# Side-chain edits in a minibinder against an Actinomyces WXG100 protein

Target, a WXG100 family type VII secretion target from Actinomyces: MSDLVVKDGVLDWLAQDLSRAQGEWEYSWSQLDGGMGAAQAEWSGQAASAADSTYSSASQSGQDLSLMLMELIAAVRYADDLYATAERQVASMWSL

Starting binder, 93 residues: SKPTQKVLKILKKLIYIAASVLRILIKVMEIFIKVFPDDKDMVKEFDDLIKESKEKIDKVDDQDTIIEKANFIFELVNLKDKIRKAILKVRNN

Predicted complex (target, then binder):
């Protein structure tokens, strides 16, 4: 029984860890946006343009990450529900 | 310079955050393999994604320039999106 059991708390803790990582990610992007402004003043022509283009692409991916993490958290909790249902079926077999 | 070094430090932090997300997703995929062991296509896909994720995690300190770090972040986010799509396929089955 325990070999196949995924404890309810494990998937919920993983979802909480993802949510925490999302917050740290959003905060760090906010700091990067401020830091890029100051750093770009030091860079010449092509280096500044390449960094700005790379940052713009990464910033779009960073904004999309929050939505994707919300979907991942939901998927993890869906798996938790499926596993809890399977455990109940096994437990009811033994309760006869 | 100070502004450039600050940007490099923040990019390093973002790389470590993205790597921590991959470590969490590895654990999620390992759980899905335990829950659905008879879905051989999923098991193969998740095993390959776990391997790719561990390879990226091993490289988190190998990026030196701003451009290298930013490109590596883009790679990590794209890998996370591949994993997201693979996980969502299981939910829809």
């Amino acid at each position: 029984m325990s070999d196949l059991v995924v404890k309810d708390g494990v998937l919920d803790w993983l979802a909480q860890d993802l949510s925490r990582a999302q917050g740290e990610w959003e905060y760090s992007w906010s700091q990067l946006d401020g830091g890029m402004g100051a750093a770009q003043a030091e860079w010449s022509g092509q280096a500044a343009s390449a960094a700005d283009s790379t940052y713009s692409s990464a910033s779009q991916s960073g904004q999309d990450l929050s939505l994707m993490l919300m979907e991942l958290i939901a998927a993890v909790r869906y798996a938790d529900d499926l596993y809890a249902t399977a455990e109940r079926q096994v437990a009811s077999m033994w309760s006869l | 310079s100070k502004p450039t070094q600050k940007v490099l430090k923040i990019l390093k932090k973002l790389i470590y955050i993205a790597a921590s997300v991959l470590r969490i997703l590895i654990k999620v995929m390992e759980i899905f393999i335990k829950v659905f062991p008879d879905d051989k296509d999923m098991v193969k896909e998740f095993d390959d994604l776990i391997k790719e994720s561990k390879e990226k995690i091993d490289k988190v300190d190998d990026q030196d320039t701003i451009i290298e770090k930013a490109n590596f972040i883009f790679e990590l986010v794209n890998l996370k999106d591949k994993i997201r799509k693979a996980i969502l396929k299981v939910r829809n089955n």

The site was largely helical and hydrophobic. Binder helix 1 ran from target E42 and W43, past L32 and W25, to V6 and Y83, while helix 3 lay against target W43, T54, W25, L65 and M68.

All structures and outcomes here were computed, and none was measured experimentally. Each mutant was made from and compared with the reference, the best design up to that point. Edits always name binder residues.

## 1. I31V

I31V was predicted to be neutral and was not kept. This helix 1 position exchanged contact with target V6 for contact with L11, suggesting that either branched hydrophobic residue could serve.

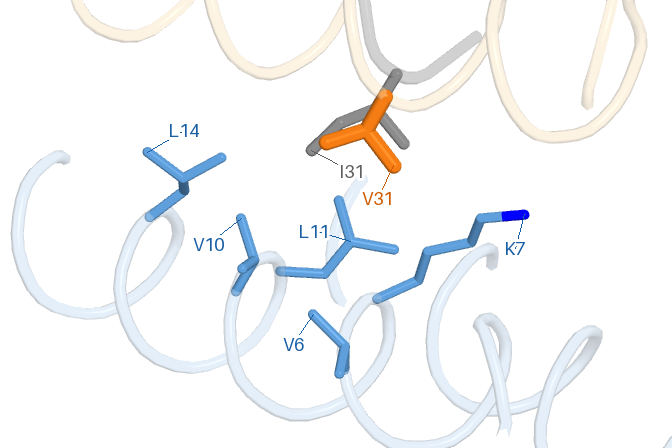
I31V near target V6 and L11, with the old side chain gray, the new one orange and target residues blue. The close-ups each come from a single predicted structure, whose polar contacts are dashed; the text counts only contacts that most of the models share.

## 2. D81Y+R84D

D81Y+R84D was predicted to impair binding. In helix 3, D81 had lacked a steady partner, while R84 had rested on target M68. The mutant could not be placed reliably, and neither edit could be blamed individually.

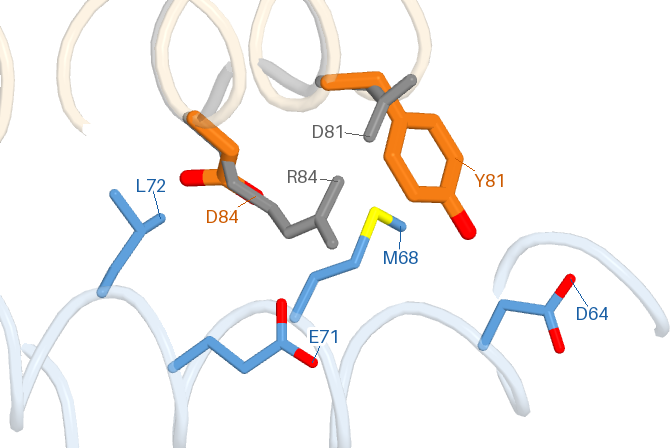
D81Y+R84D laid onto the reference pose, near target D64, M68, E71 and L72.

## 3. T4L

Predicted affinity fell with T4L. Early in helix 1, threonine had hydrogen-bonded to target E42 and W43. A leucine side chain cannot make such bonds, a plausible cause, although the mutant's pose was uncertain.

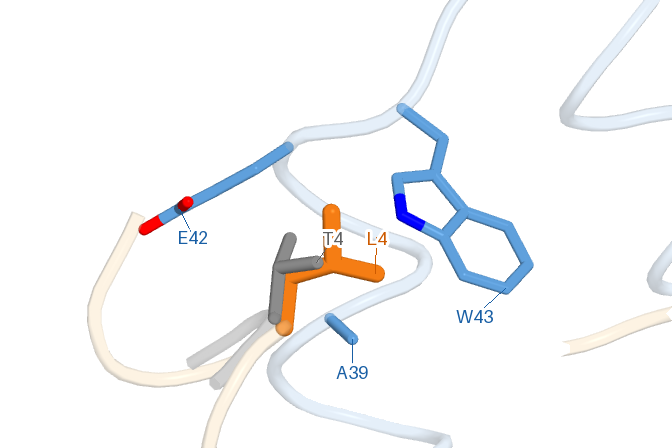
T4L beside target A39, E42 and W43.

## 4. I17H

The I17H mutant was predicted to bind worse. Midway along helix 1, isoleucine had nestled against target A21, E24 and W25. No dependable pose emerged, but a polar ring may have suited this patch less than a compact aliphatic group.

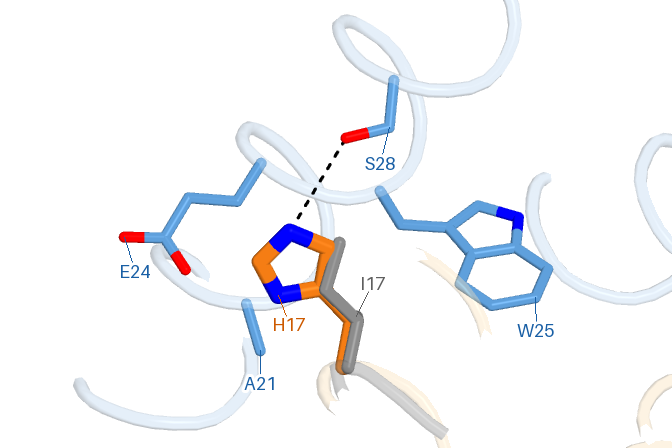
I17H with target A21, E24 and W25.

## 5. V7Y

V7Y left predicted affinity about the same and was not adopted. Valine in helix 1 had touched target L32 and G35. Tyrosine also reached M36, A39 and W43 and hydrogen-bonded to the G35 backbone. However, binder S1 and T4 lost their hydrogen bonds to target E42, perhaps cancelling the benefit.

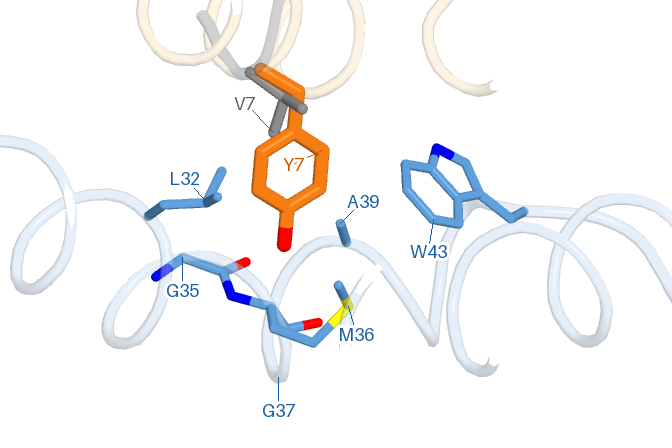
V7Y among target L32, G35, M36, A39 and W43.

## 6. I17K

I17K was predicted to be deleterious. It put a charge where isoleucine had met target A21, E24 and W25, and the binder's placement became uncertain. Any attraction to E24 apparently could not replace the nonpolar packing.

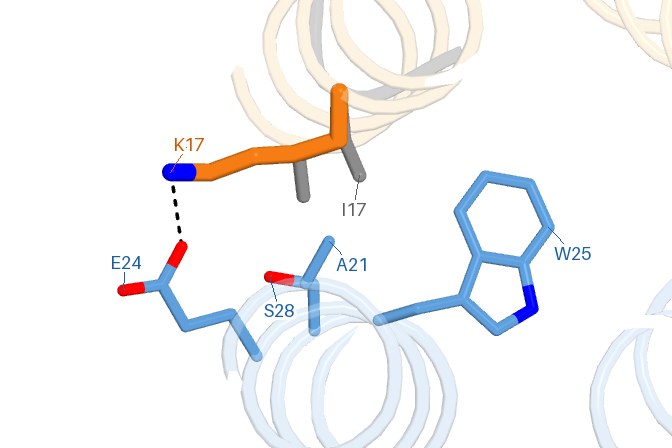
I17K near target A21, E24 and W25.

## 7. R91V

R91V was predicted to improve binding and became the reference. At the end of helix 3, arginine had only grazed target A75, whereas valine settled against Y78. A short hydrophobic side chain probably suited that aromatic surface better than a long, charged one.

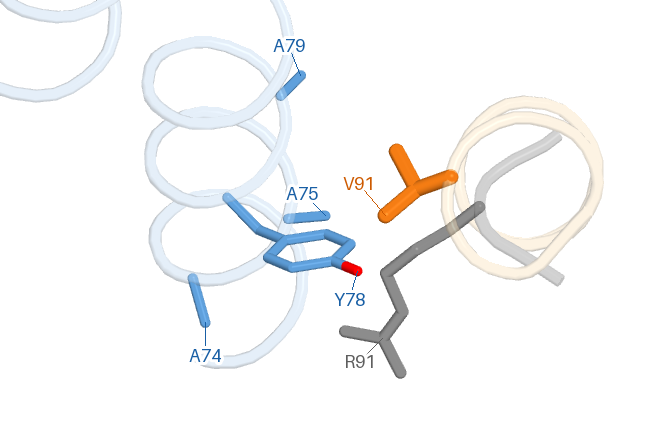
R91V beside target A75 and Y78.

## 8. V7Y+L14Q

V7Y+L14Q gave a predicted loss. Tyrosine contacted target L32, M36 and W43 and hydrogen-bonded to the A51 backbone. Binder L14, also in helix 1, had covered target W25, S28, W29 and L32; glutamine touched only W29 and hydrogen-bonded to S28. Since V7Y alone had appeared neutral, lost packing at position 14 was the likelier cause, though the reference had changed in between.

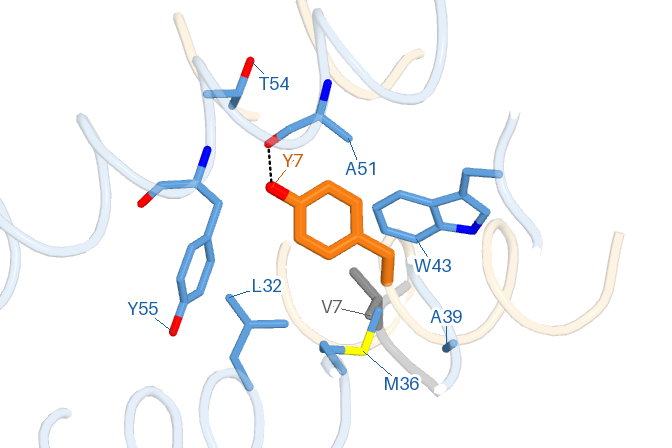
V7Y in the double mutant, near target L32, M36, W43 and A51.

## 9. R84L

R84L was predicted to bind worse. Leucine preserved arginine's contacts with target M68 and L72 but not its salt bridge to E71. Farther away, binder V28 and I31 lost touch with target L14 and V6, respectively. These contacts did not settle the cause.

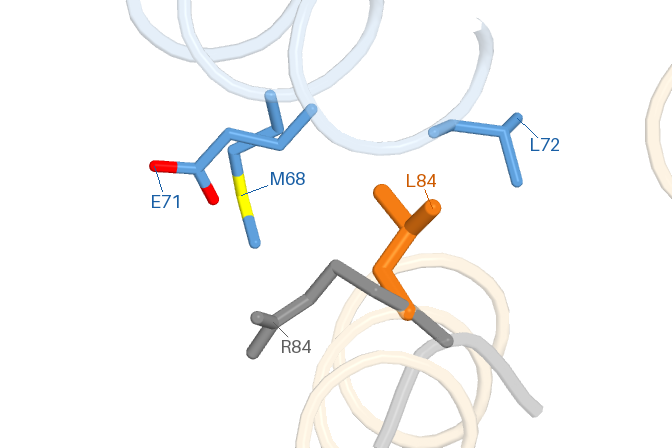
R84L with target M68, E71 and L72.

## 10. I17W

Predicted affinity fell sharply with I17W, and no reliable complex was obtained. Tryptophan is hydrophobic but was probably too bulky for isoleucine's place against target A21, E24 and W25. Together with histidine and lysine, it suggested that both shape and nonpolar character mattered here.

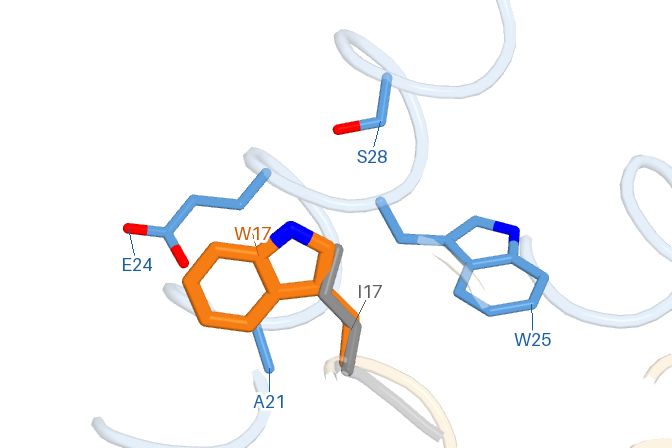
I17W beside target A21, E24 and W25.

## 11. K13Y

K13Y was predicted to impair binding. Lysine in helix 1 had skimmed target S28 and Q31, while tyrosine lay against S28. That firmer contact did not explain the loss.

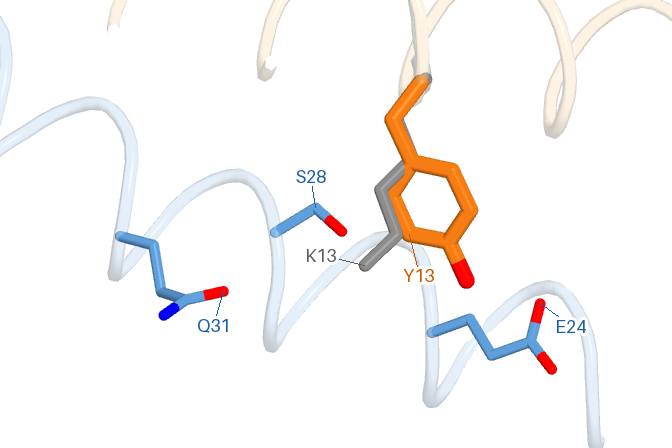
K13Y near target E24, S28 and Q31.

## 12. F36H+A70M

F36H+A70M brought a large predicted gain, and both edits were carried forward. In the loop after helix 1, F36 had lacked a steady partner, whereas histidine hydrogen-bonded to target Y83. In helix 3, A70 had scarcely reached target T54, whereas methionine spread across T54, Y55 and A58. The new bond, the fuller packing or both could have been responsible, as neither edit was tried alone.

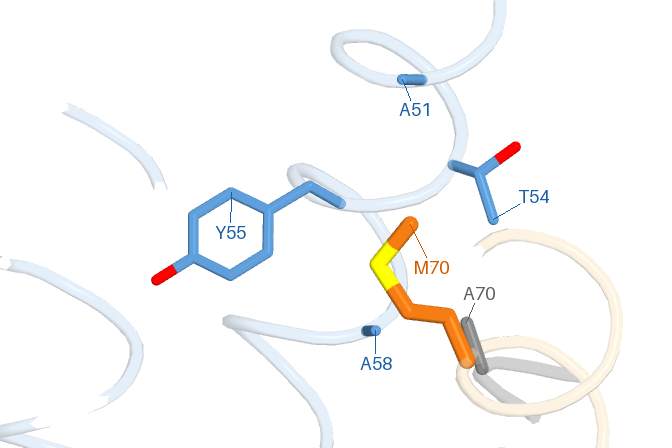
A70M in the double mutant, among target A51, T54, Y55 and A58.

## 13. K80L

K80L was predicted to be beneficial and joined the reference. Both residues contacted target L65 from helix 3, and binder M70 and V77 actually lost some packing. The gain may have come from matching a hydrophobic partner without bringing a charge into the interface.

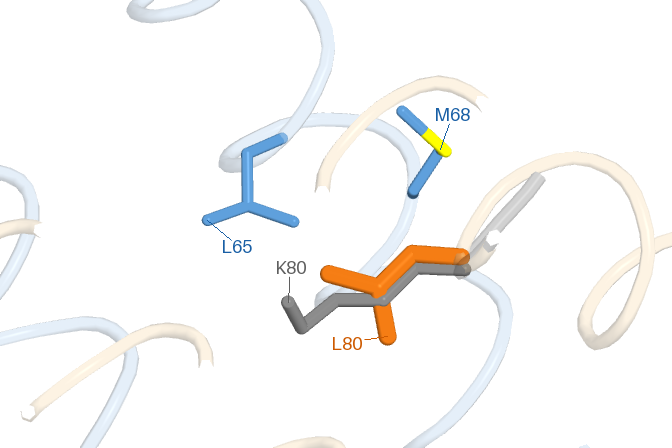
K80L beside target L65 and M68.

## 14. K13R

K13R made little difference to predicted binding, so the reference stood. Lysine had brushed target S28, and arginine hydrogen-bonded to Q31. Such bonds often add little where water competes for them.

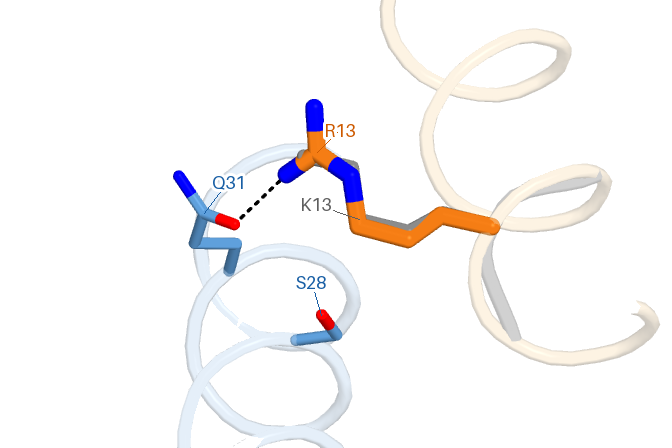
K13R with target S28 and Q31.

## 15. L14W

L14W was predicted to be deleterious. Tryptophan retained leucine's contacts with target W25, S28, W29 and L32 and added A58. Helix 3 gained contacts too, although binder I67 left target A50. The larger ring may have strained a fit that leucine already satisfied.

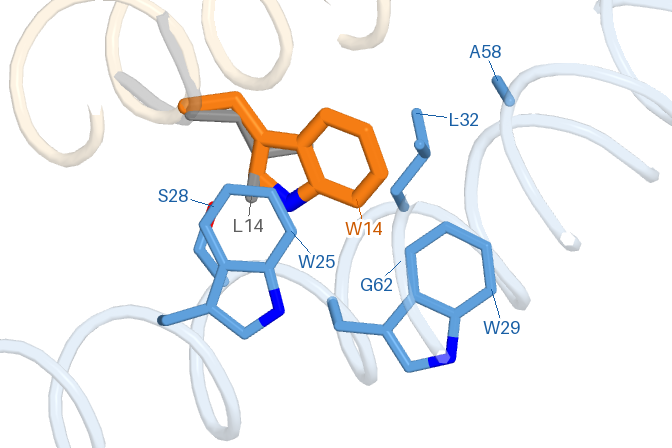
L14W among target W25, S28, W29, L32 and A58.

## 16. I24L

I24L was predicted to be neutral and was set aside. Leucine in helix 1 stayed against target D17 and L18 but lost L14. Its similar size and hydrophobicity presumably sufficed.

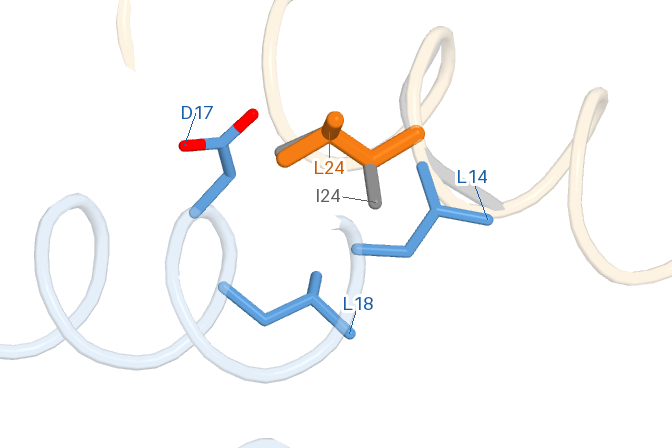
I24L near target L14, D17 and L18.

## 17. R84G

Predicted affinity held about level with R84G, and the reference kept arginine. Glycine gave up the salt bridge to target E71 and most contact with M68 and L72, so that bridge appeared dispensable. Among other shifts, binder V77 gained target W25 and L65, and binder L88 reached E71, possibly compensating.

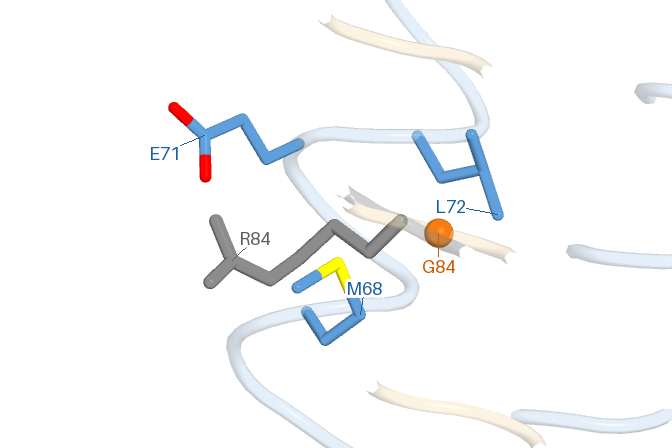
R84G beside target M68, E71 and L72.

## 18. F74I

The F74I mutant was predicted to bind better and became the reference. Phenylalanine in helix 3 had made only glancing contact with target S57 and S61, while isoleucine sat against S57 and A58. Binder V7, M70 and V77 also gained contacts, suggesting that the smaller side chain let the helices seat more closely.

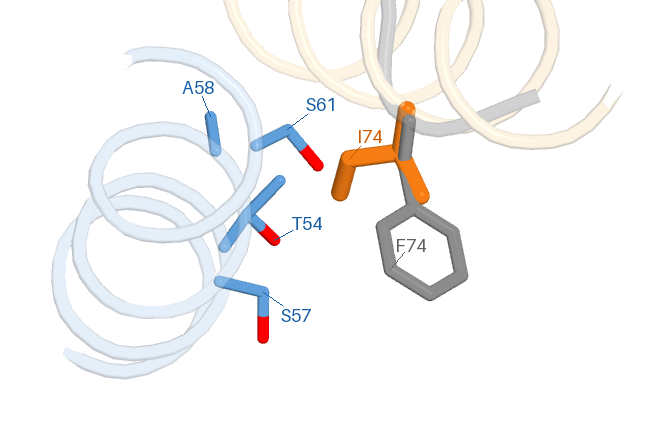
F74I with target S57, A58 and S61.

## 19. K34I

K34I was predicted to be neutral and was not retained. Late in helix 1, lysine had leaned on target V5, whereas isoleucine hardly reached S2 and V5. This contact seemed to contribute little.

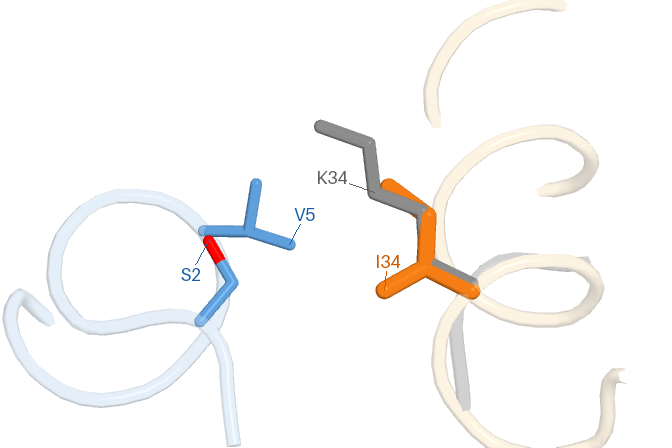
K34I near target S2 and V5.

## The best design and what the target favored

The best design came from mutant 18 and carried F36H+A70M+F74I+K80L+R91V. It was predicted to bind far better than the start, with a confidently modelled interface.

Final sequence: SKPTQKVLKILKKLIYIAASVLRILIKVMEIFIKVHPDDKDMVKEFDDLIKESKEKIDKVDDQDTIIEKMNFIIELVNLLDKIRKAILKVVNN

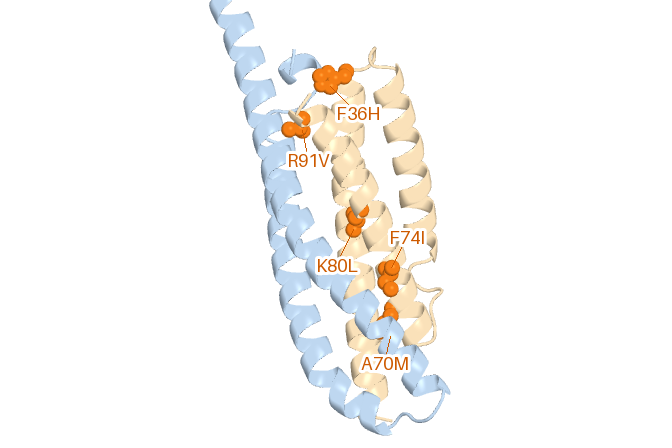
The final complex, with the target pale blue, the binder pale orange and side chains that differ from the start as orange spheres.

In binder helix 1, the predictions favored medium-sized aliphatic residues at L14 and I17, around target W25, and a hydrogen-bonding T4 beside target E42 and W43. In helix 3, they favored compact hydrophobic side chains: I74 against target S57 and A58, L80 against L65, and V91 against Y78. Binder M70, spanning target T54 to A58, and H36, bonded to target Y83, were favored as a pair.

Binder positions 7, 24, 31 and 34 tolerated the single edits tried, while position 84 followed no simple rule. The predictions argued against polar, charged or bulky residues at 17, tryptophan and probably glutamine at 14, leucine at 4 or 84, and tyrosine at 13. Overall, they favored nonpolar side chains sized to the available space, and extra contacts alone did not ensure a gain.